# Reading a minibinder interface through its mutants

The target is a lipocalin-like domain-containing protein from Bacteroidota.

Target sequence: MKNLFIALLTITFFITACSKEKKTLKNIAGQWNVTSSTVHLSSGSTTDLLGQNNIIMDFQSCESGSTCNVYTNTTIASTSTTNIDTSTYIVSENSGATTGFIITINDTTQYGISTLTSSEMTLTNPVGESQSGGAVAAGAGTDMTIITLAKL

Starting binder sequence: MSLFKRIEAFKEFYKEIEKKSPNKDQGAKLLKIFIELLEESGKVGGDRGLLRKAVRKAAKEIAKNFPDIKEEEIAEILLKVLKKAKSQ

Modelled complex:
């Protein structure tokens, strides 16, 4: 009786933790339209790097801790041509990010996942930085990047 | 060029400019010129002569606001940053 109760509690705990990680990876996987990509310079200047391009990111299905591919499909408005580029991504836990997860691009650049639903994703660099009330909250001399995406 | 590569290329370029001319807030103007260069570099494809011409034009525009930096140094930074971004 006592050992069975402890075993059931242990199984329930593992199922709950695994569910959050799997849901996060499931929500990231798939095709996303980039709706904005802004750089906030420490000087106060803000600009959009998206331009007139249509950018779709296709995050391949991934397991936690695995390195996976993300394909960036850019349609250039002026020529109507499409370019595909490949980056790698890895998702890991990080308590500095609002969702508790970060994404590392090309093994070099970490983005905090600040929002993630089945339909919306926001990536911020550095991890833990955010724009609040129209003001940039950045460390000393740190630039901030905010990328917003909508699920296709 | 992927959005991630564009972001990292601009950040790297801006840091190199800041090293050579600190305390000068020209970020929005630099970004505008850099985005125009990225678009022009896509149009010229692999033609190295046309790419260098586009880079020199952008460097000349940037140098107008950074008298402390030689136009040739700006052009070298731009070429280095673009080459690195394309090779990743």

All structures and effects on binding described here are computed predictions, not laboratory measurements.

## The first helix and the binder's N-terminus

The first mutant carries Phe4Ile. In the binder's first helix, Phe4 rests against the target's Met57, Ile105, Tyr111 and Ile147. Our model estimates that the edit diminishes binding, so the starting design remains the running best. The mutant cannot be placed reliably on the target. Isoleucine is hydrophobic too, but its shorter, branched side chain probably cannot cover this patch as a flat ring does.

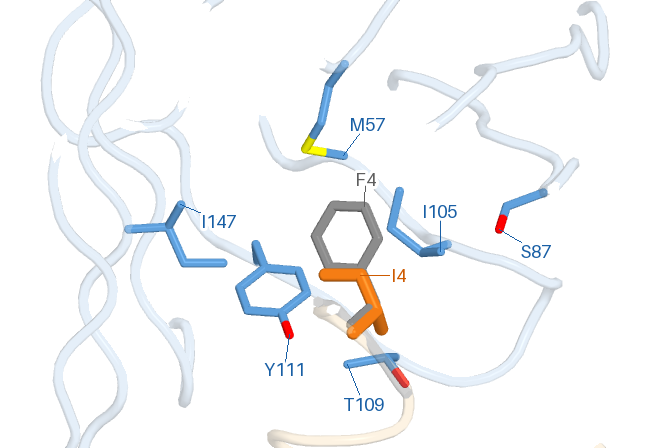
Phe4Ile beside target Met57, Ile105, Tyr111 and Ile147, with the old side chain gray, the new one orange and target residues blue. These views use one predicted model apiece and draw its polar contacts as dashes; the text follows the consensus of the predictions, so the two can differ.

The next mutant combines Met1Leu, Ser2Asp and Phe10Tyr. In the N-terminal loop, Met1 grazes target Thr74 and Ser2 lies against target Thr72, while Phe10 in the first helix has no consistent partner. In terms of predicted binding, the trio is neither a gain nor a loss, and it is set aside. Its placement is uncertain, so this is weak evidence that any of these edits is tolerated.

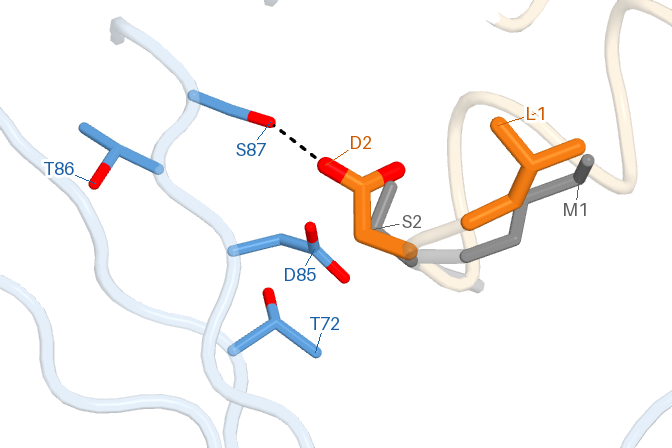
Ser2Asp and Met1Leu, shown with target Thr72, Asp85, Thr86 and Ser87.

Arg6Leu changes a first-helix residue that only brushes the target's Leu49 and Asn53. With this edit applied, binding is expected to be reduced, and Arg6 stays. No dependable arrangement of the complex emerges, and arginine's slight contacts do not explain the loss.

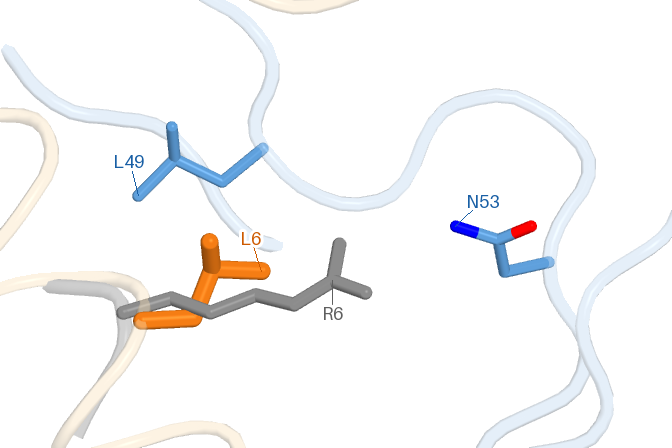
Arg6Leu, shown with target Leu49 and Asn53.

Lys11Tyr replaces a first-helix lysine that hydrogen-bonds to target Asn125 and Thr145. Our model estimates essentially no change in binding, and the edit is not kept. Tyr11 leans on target Val39 and Asp143 and hydrogen-bonds to Thr145 and the Met144 backbone, while binder Leu3 picks up target Ile147. These additions may simply offset the lost bond to Asn125.

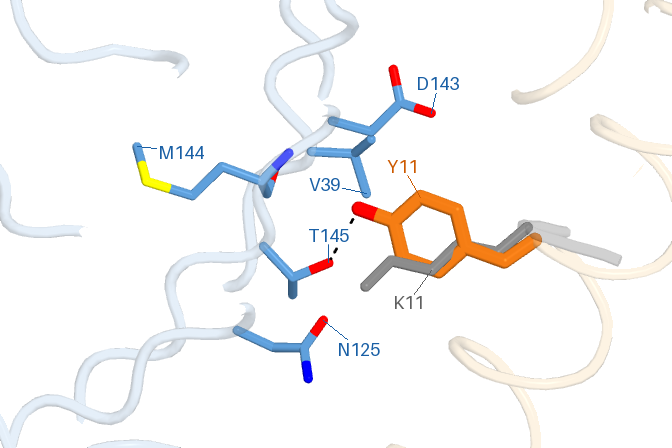
Lys11Tyr, shown with target Val39, Asn125, Asp143, Met144 and Thr145.

## The start of the second helix

Ala28Ser adds a hydroxyl to a second-helix residue with no lasting target contact. In terms of predicted binding, it is level with the running best and is dropped. Ser28 skims the target's Ser45, Thr46 and Thr47, and binder Leu3 again reaches target Ile147. Serine suits such polar neighbours, but it appears too short to engage them firmly.

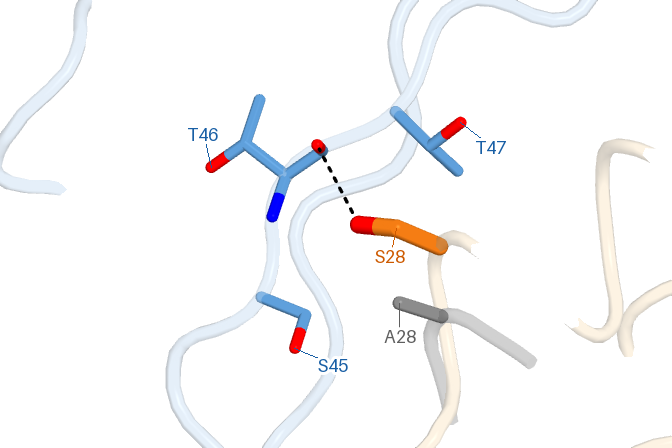
Ala28Ser, shown with target Ser45, Thr46 and Thr47.

Next door, Gly27Ala alters a glycine that just reaches target Leu41. With the edit applied, predicted binding is maintained, and the running best is unchanged. Ala27 does settle against that leucine, but one methyl group probably buries too little surface to matter.

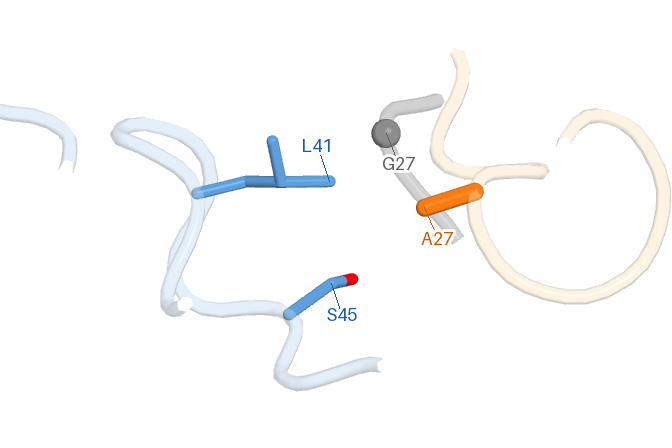
Gly27Ala, shown with target Leu41 and Ser45.

## The first helix and the surfaces beside it

Phe4Leu, Asp25Glu and Ile35Leu arrive together. Phe4 occupies its hydrophobic patch, Asp25 in the loop between the helices grazes target Ser43 and Ser45, and Ile35 in the second helix brushes target Leu49. Our model estimates that the combination diminishes binding, and it is discarded. The complex has no trustworthy geometry. Losing the ring is a plausible cause, given Phe4Ile, but the three effects cannot be separated.

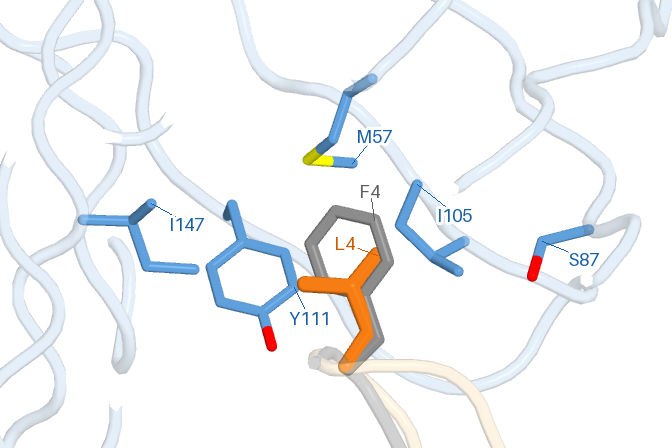
Phe4Leu, shown with target Met57, Ser87, Ile105, Tyr111 and Ile147.

Phe4Met places a flexible side chain where the ring meets target Met57, Ile105, Tyr111 and Ile147. In terms of predicted binding, it is a step backward, so Phe4 stays. The binder's position is again unresolved. Methionine is close to phenylalanine in size, which suggests that the patch needs a particular shape as well as hydrophobic bulk.

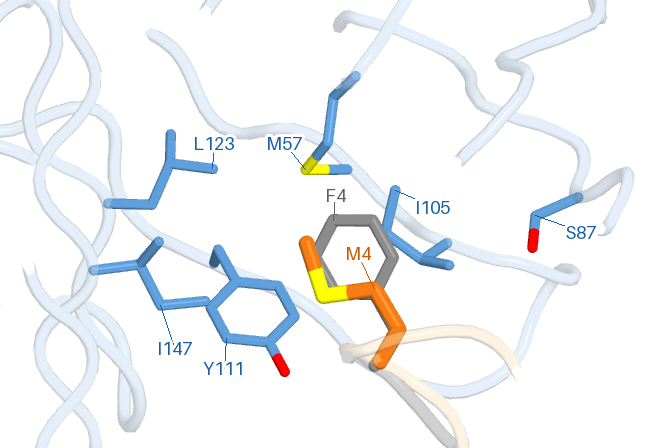
Phe4Met, shown with target Met57, Ile105, Tyr111, Leu123 and Ile147.

One helical turn along, Ile7His changes a residue nestled against the target's Leu49, Thr145 and Ile147. With this edit applied, binding is expected to weaken, and it is not carried forward. No reliable bound structure is obtained. Histidine's polar ring probably fits poorly on this largely nonpolar surface, where its nitrogens may lose water without finding new partners.

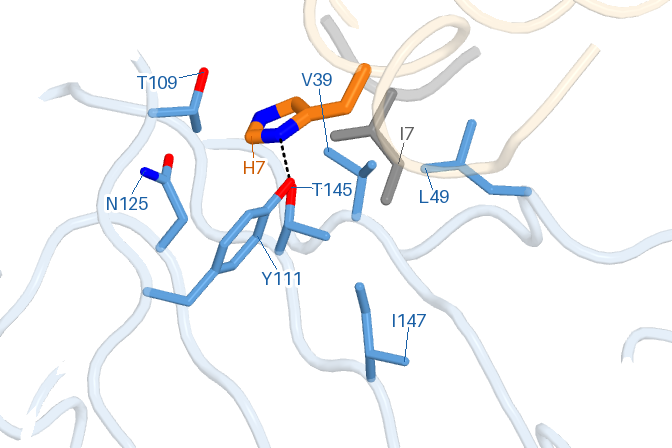
Ile7His, shown with target Val39, Leu49, Thr145 and Ile147.

Arg6Met revisits the arginine that lightly touches target Leu49 and Asn53. Our model estimates that binding stays about the same, and the edit is left out. Met6 makes no persistent target contact, while binder Leu3 gains target Ile147. The positive charge therefore seems dispensable, though the contacts do not say why methionine is tolerated and leucine is not.

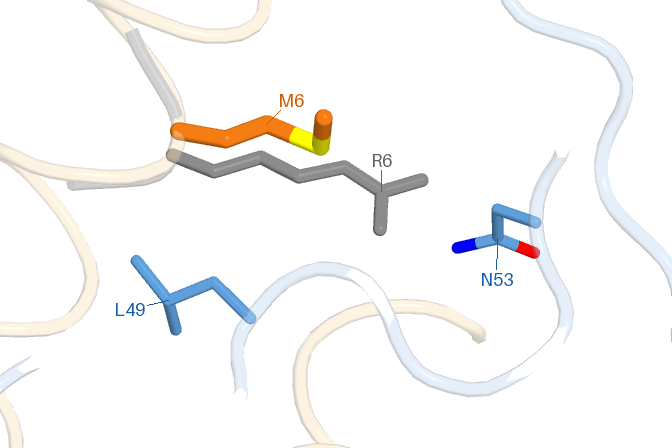
Arg6Met, shown with target Leu49 and Asn53.

## Along the two helices

Ala28Asn, Glu39Asn and Gly42Asp change second-helix residues that all lack a regular partner on the target. In terms of predicted binding, the set is an improvement, and it becomes the running best. Asn39 hydrogen-bonds to target Asn53 and lies against Ile76, Asp42 grazes the same isoleucine, and Asn28 skims target Ser45, Thr46 and Thr47. Binder Leu3 also reaches target Ile147, as it does in several neutral mutants. An amide can both donate and accept hydrogen bonds, which makes Asn39 an appealing explanation, but no mutant isolates it.

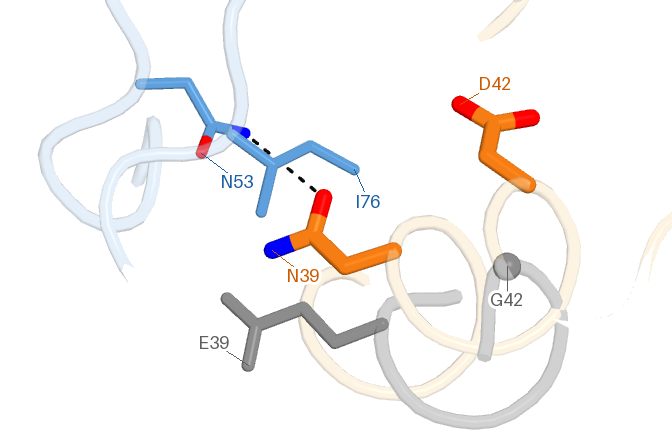
Glu39Asn and Gly42Asp, shown with target Asn53 and Ile76.

Lys15Arg changes a first-helix lysine that makes no sustained contact. With the edit applied, predicted binding is enhanced, and Arg15 joins the running best. It just reaches Asp143 in a target loop. Both side chains are positive, but arginine's longer reach and broad guanidinium group may suit that carboxylate better, although so light a contact makes the explanation tentative.

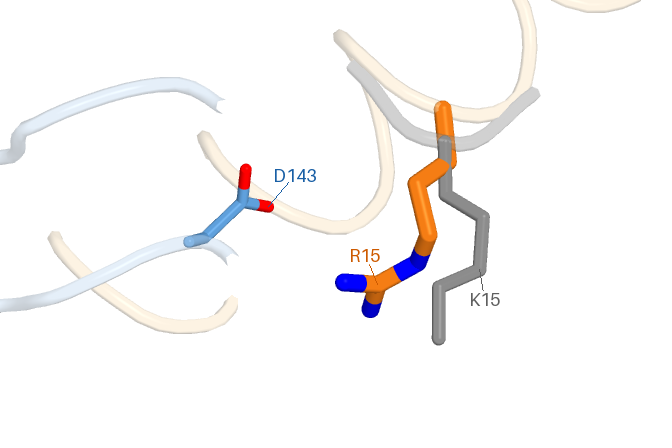
Lys15Arg, shown with target Asp143.

Leu31Arg alters a second-helix leucine that, in the running best, sits against target Thr47, Asp48 and Leu49. Our model estimates that it boosts binding, and it is kept. Arg31 retains Thr47 and Asp48 but lets go of Leu49, while binder Phe10 now meets target Thr47 and binder Lys11 meets target Val39. Arginine's aliphatic stem can still pack, and its charge may be welcome near Asp48, though no salt bridge is seen. The other new contacts hint that the binder also seats a little differently.

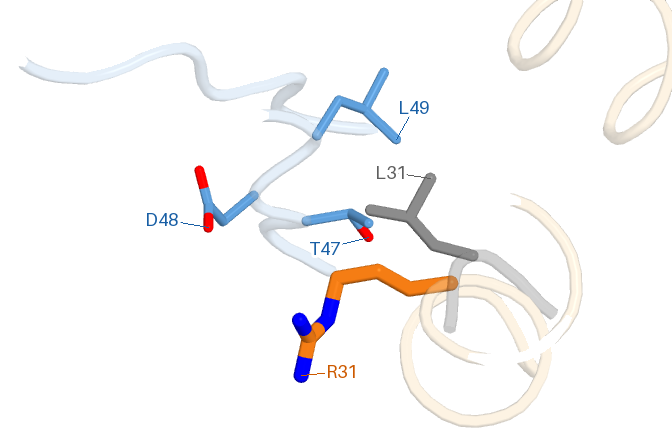
Leu31Arg, shown with target Thr47, Asp48 and Leu49.

Phe4Tyr adds a hydroxyl to the ring, which now contacts target Leu123 along with Met57, Ile105, Tyr111 and Ile147. In terms of predicted binding, this is a large step backward, and Phe4 is retained. The mutant cannot be positioned with any certainty. The hydroxyl may be crowded, or buried without a partner. Together with the other replacements here, this suggests that the patch selects for both phenylalanine's shape and its nonpolar tip.

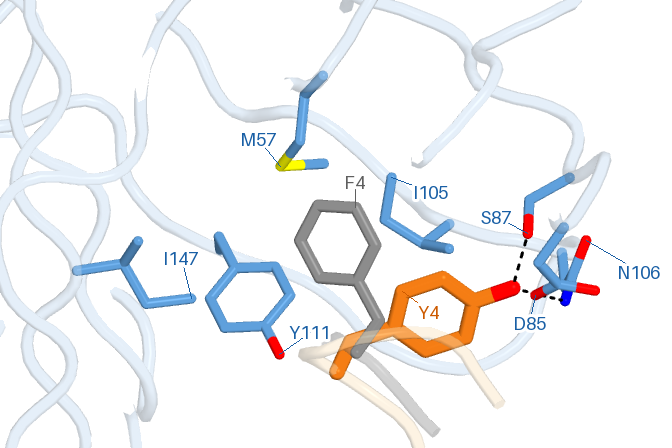
Phe4Tyr, shown with target Met57, Asp85, Ser87, Ile105, Asn106, Tyr111 and Ile147.

Farther along the second helix, Lys43Leu replaces a lysine with no stable target contact. With this edit applied, binding is expected to be enhanced, and the mutant becomes the running best. Leu43 tucks against target Ile76 and Thr81. It probably extends the interface by covering isoleucine and the threonine methyl group, a surface that offers little to a charged lysine.

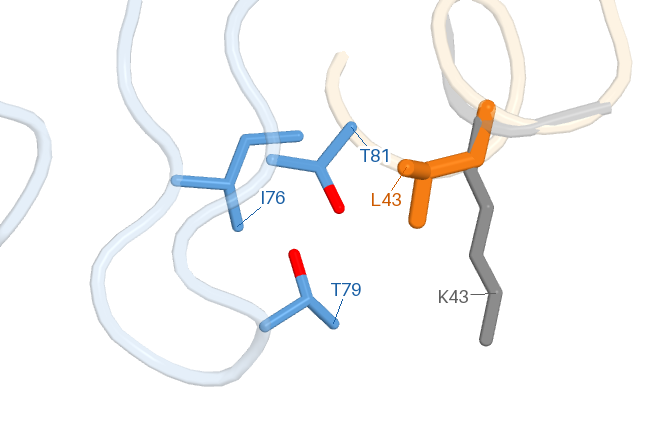
Lys43Leu, shown with target Ile76, Thr79 and Thr81.

Gly27Val and Ile35Val come as a pair in the second helix. Gly27 lightly touches target Leu41 and Thr47, and Ile35 now rests on target Leu49. Our model estimates that the pair boosts binding, and both are kept. Val27 fits against target Leu41, Ser45 and Thr47, while Val35 only grazes target Leu49 and Asn53. Binder Asn28 and Arg31 gain hydrogen bonds to target Thr47, and binder Lys11 meets target Asp143. Valine may fill space at position 27 that alanine could not, but the background has changed since that mutant, and the smaller Val35 may also help the helix settle.

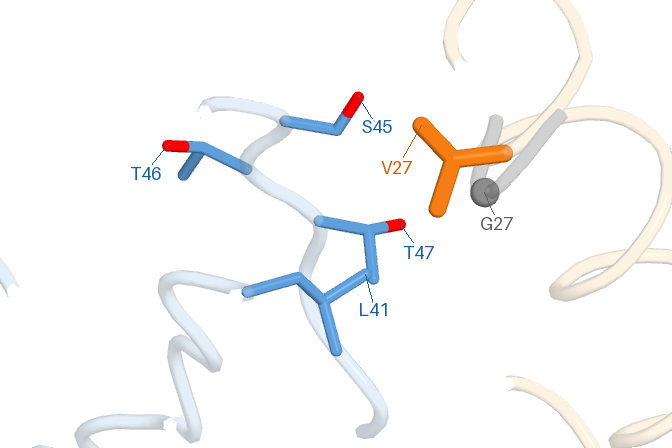
Gly27Val, shown with target Leu41, Ser45, Thr46 and Thr47.

## The whole interface

That mutant is the best design overall, with a confidently modelled interface and far better predicted binding than the start. It carries Lys15Arg, Gly27Val, Ala28Asn, Leu31Arg, Ile35Val, Glu39Asn, Gly42Asp and Lys43Leu.

Final binder sequence: MSLFKRIEAFKEFYREIEKKSPNKDQVNKLRKIFVELLNESDLVGGDRGLLRKAVRKAAKEIAKNFPDIKEEEIAEILLKVLKKAKSQ

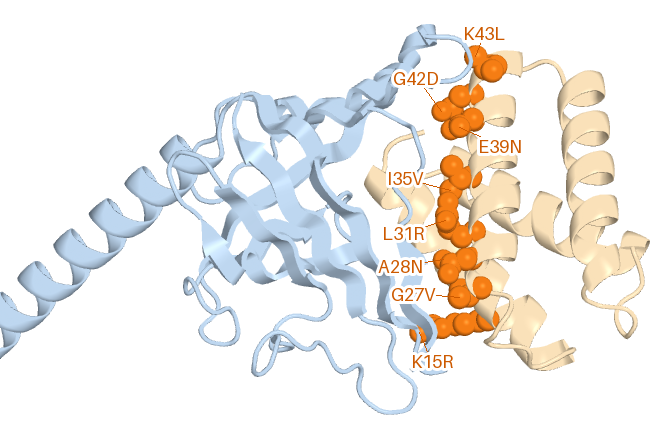
The final complex, with the target pale blue, the binder pale orange and side chains that differ from the start as orange spheres.

The predictions favor a hydrophobic anchor on the binder's first helix: Phe4 on target Met57, Ile105, Tyr111 and Ile147, and Ile7 on target Leu49, Thr145 and Ile147. Leu3, never edited, lies on target Val34, Ser37, Ile55 and Met57. At the edges of this anchor, Arg15 forms a salt bridge with target Asp143 in the final model, as does the unedited Lys5 with target Asp85.

Along the second helix, they favor side chains matched to the local surface. Leucine at 43 covers target Ile76 and Thr81, and arginine at 31 hydrogen-bonds to target Thr47 while lying along Asp48 and, once more, Leu49. Valine at 27 against target Leu41, and asparagines at 28 and 39 bonding to target Thr47 and Asn53, fit the same pattern, though each is supported only as part of a group.

The predictions argue against replacing Phe4, even with tyrosine, and against histidine at 7 or leucine at 6. They also give little reason to prize a new contact for its own sake, since Tyr11, Ala27 and Ser28 each add some without improving predicted binding.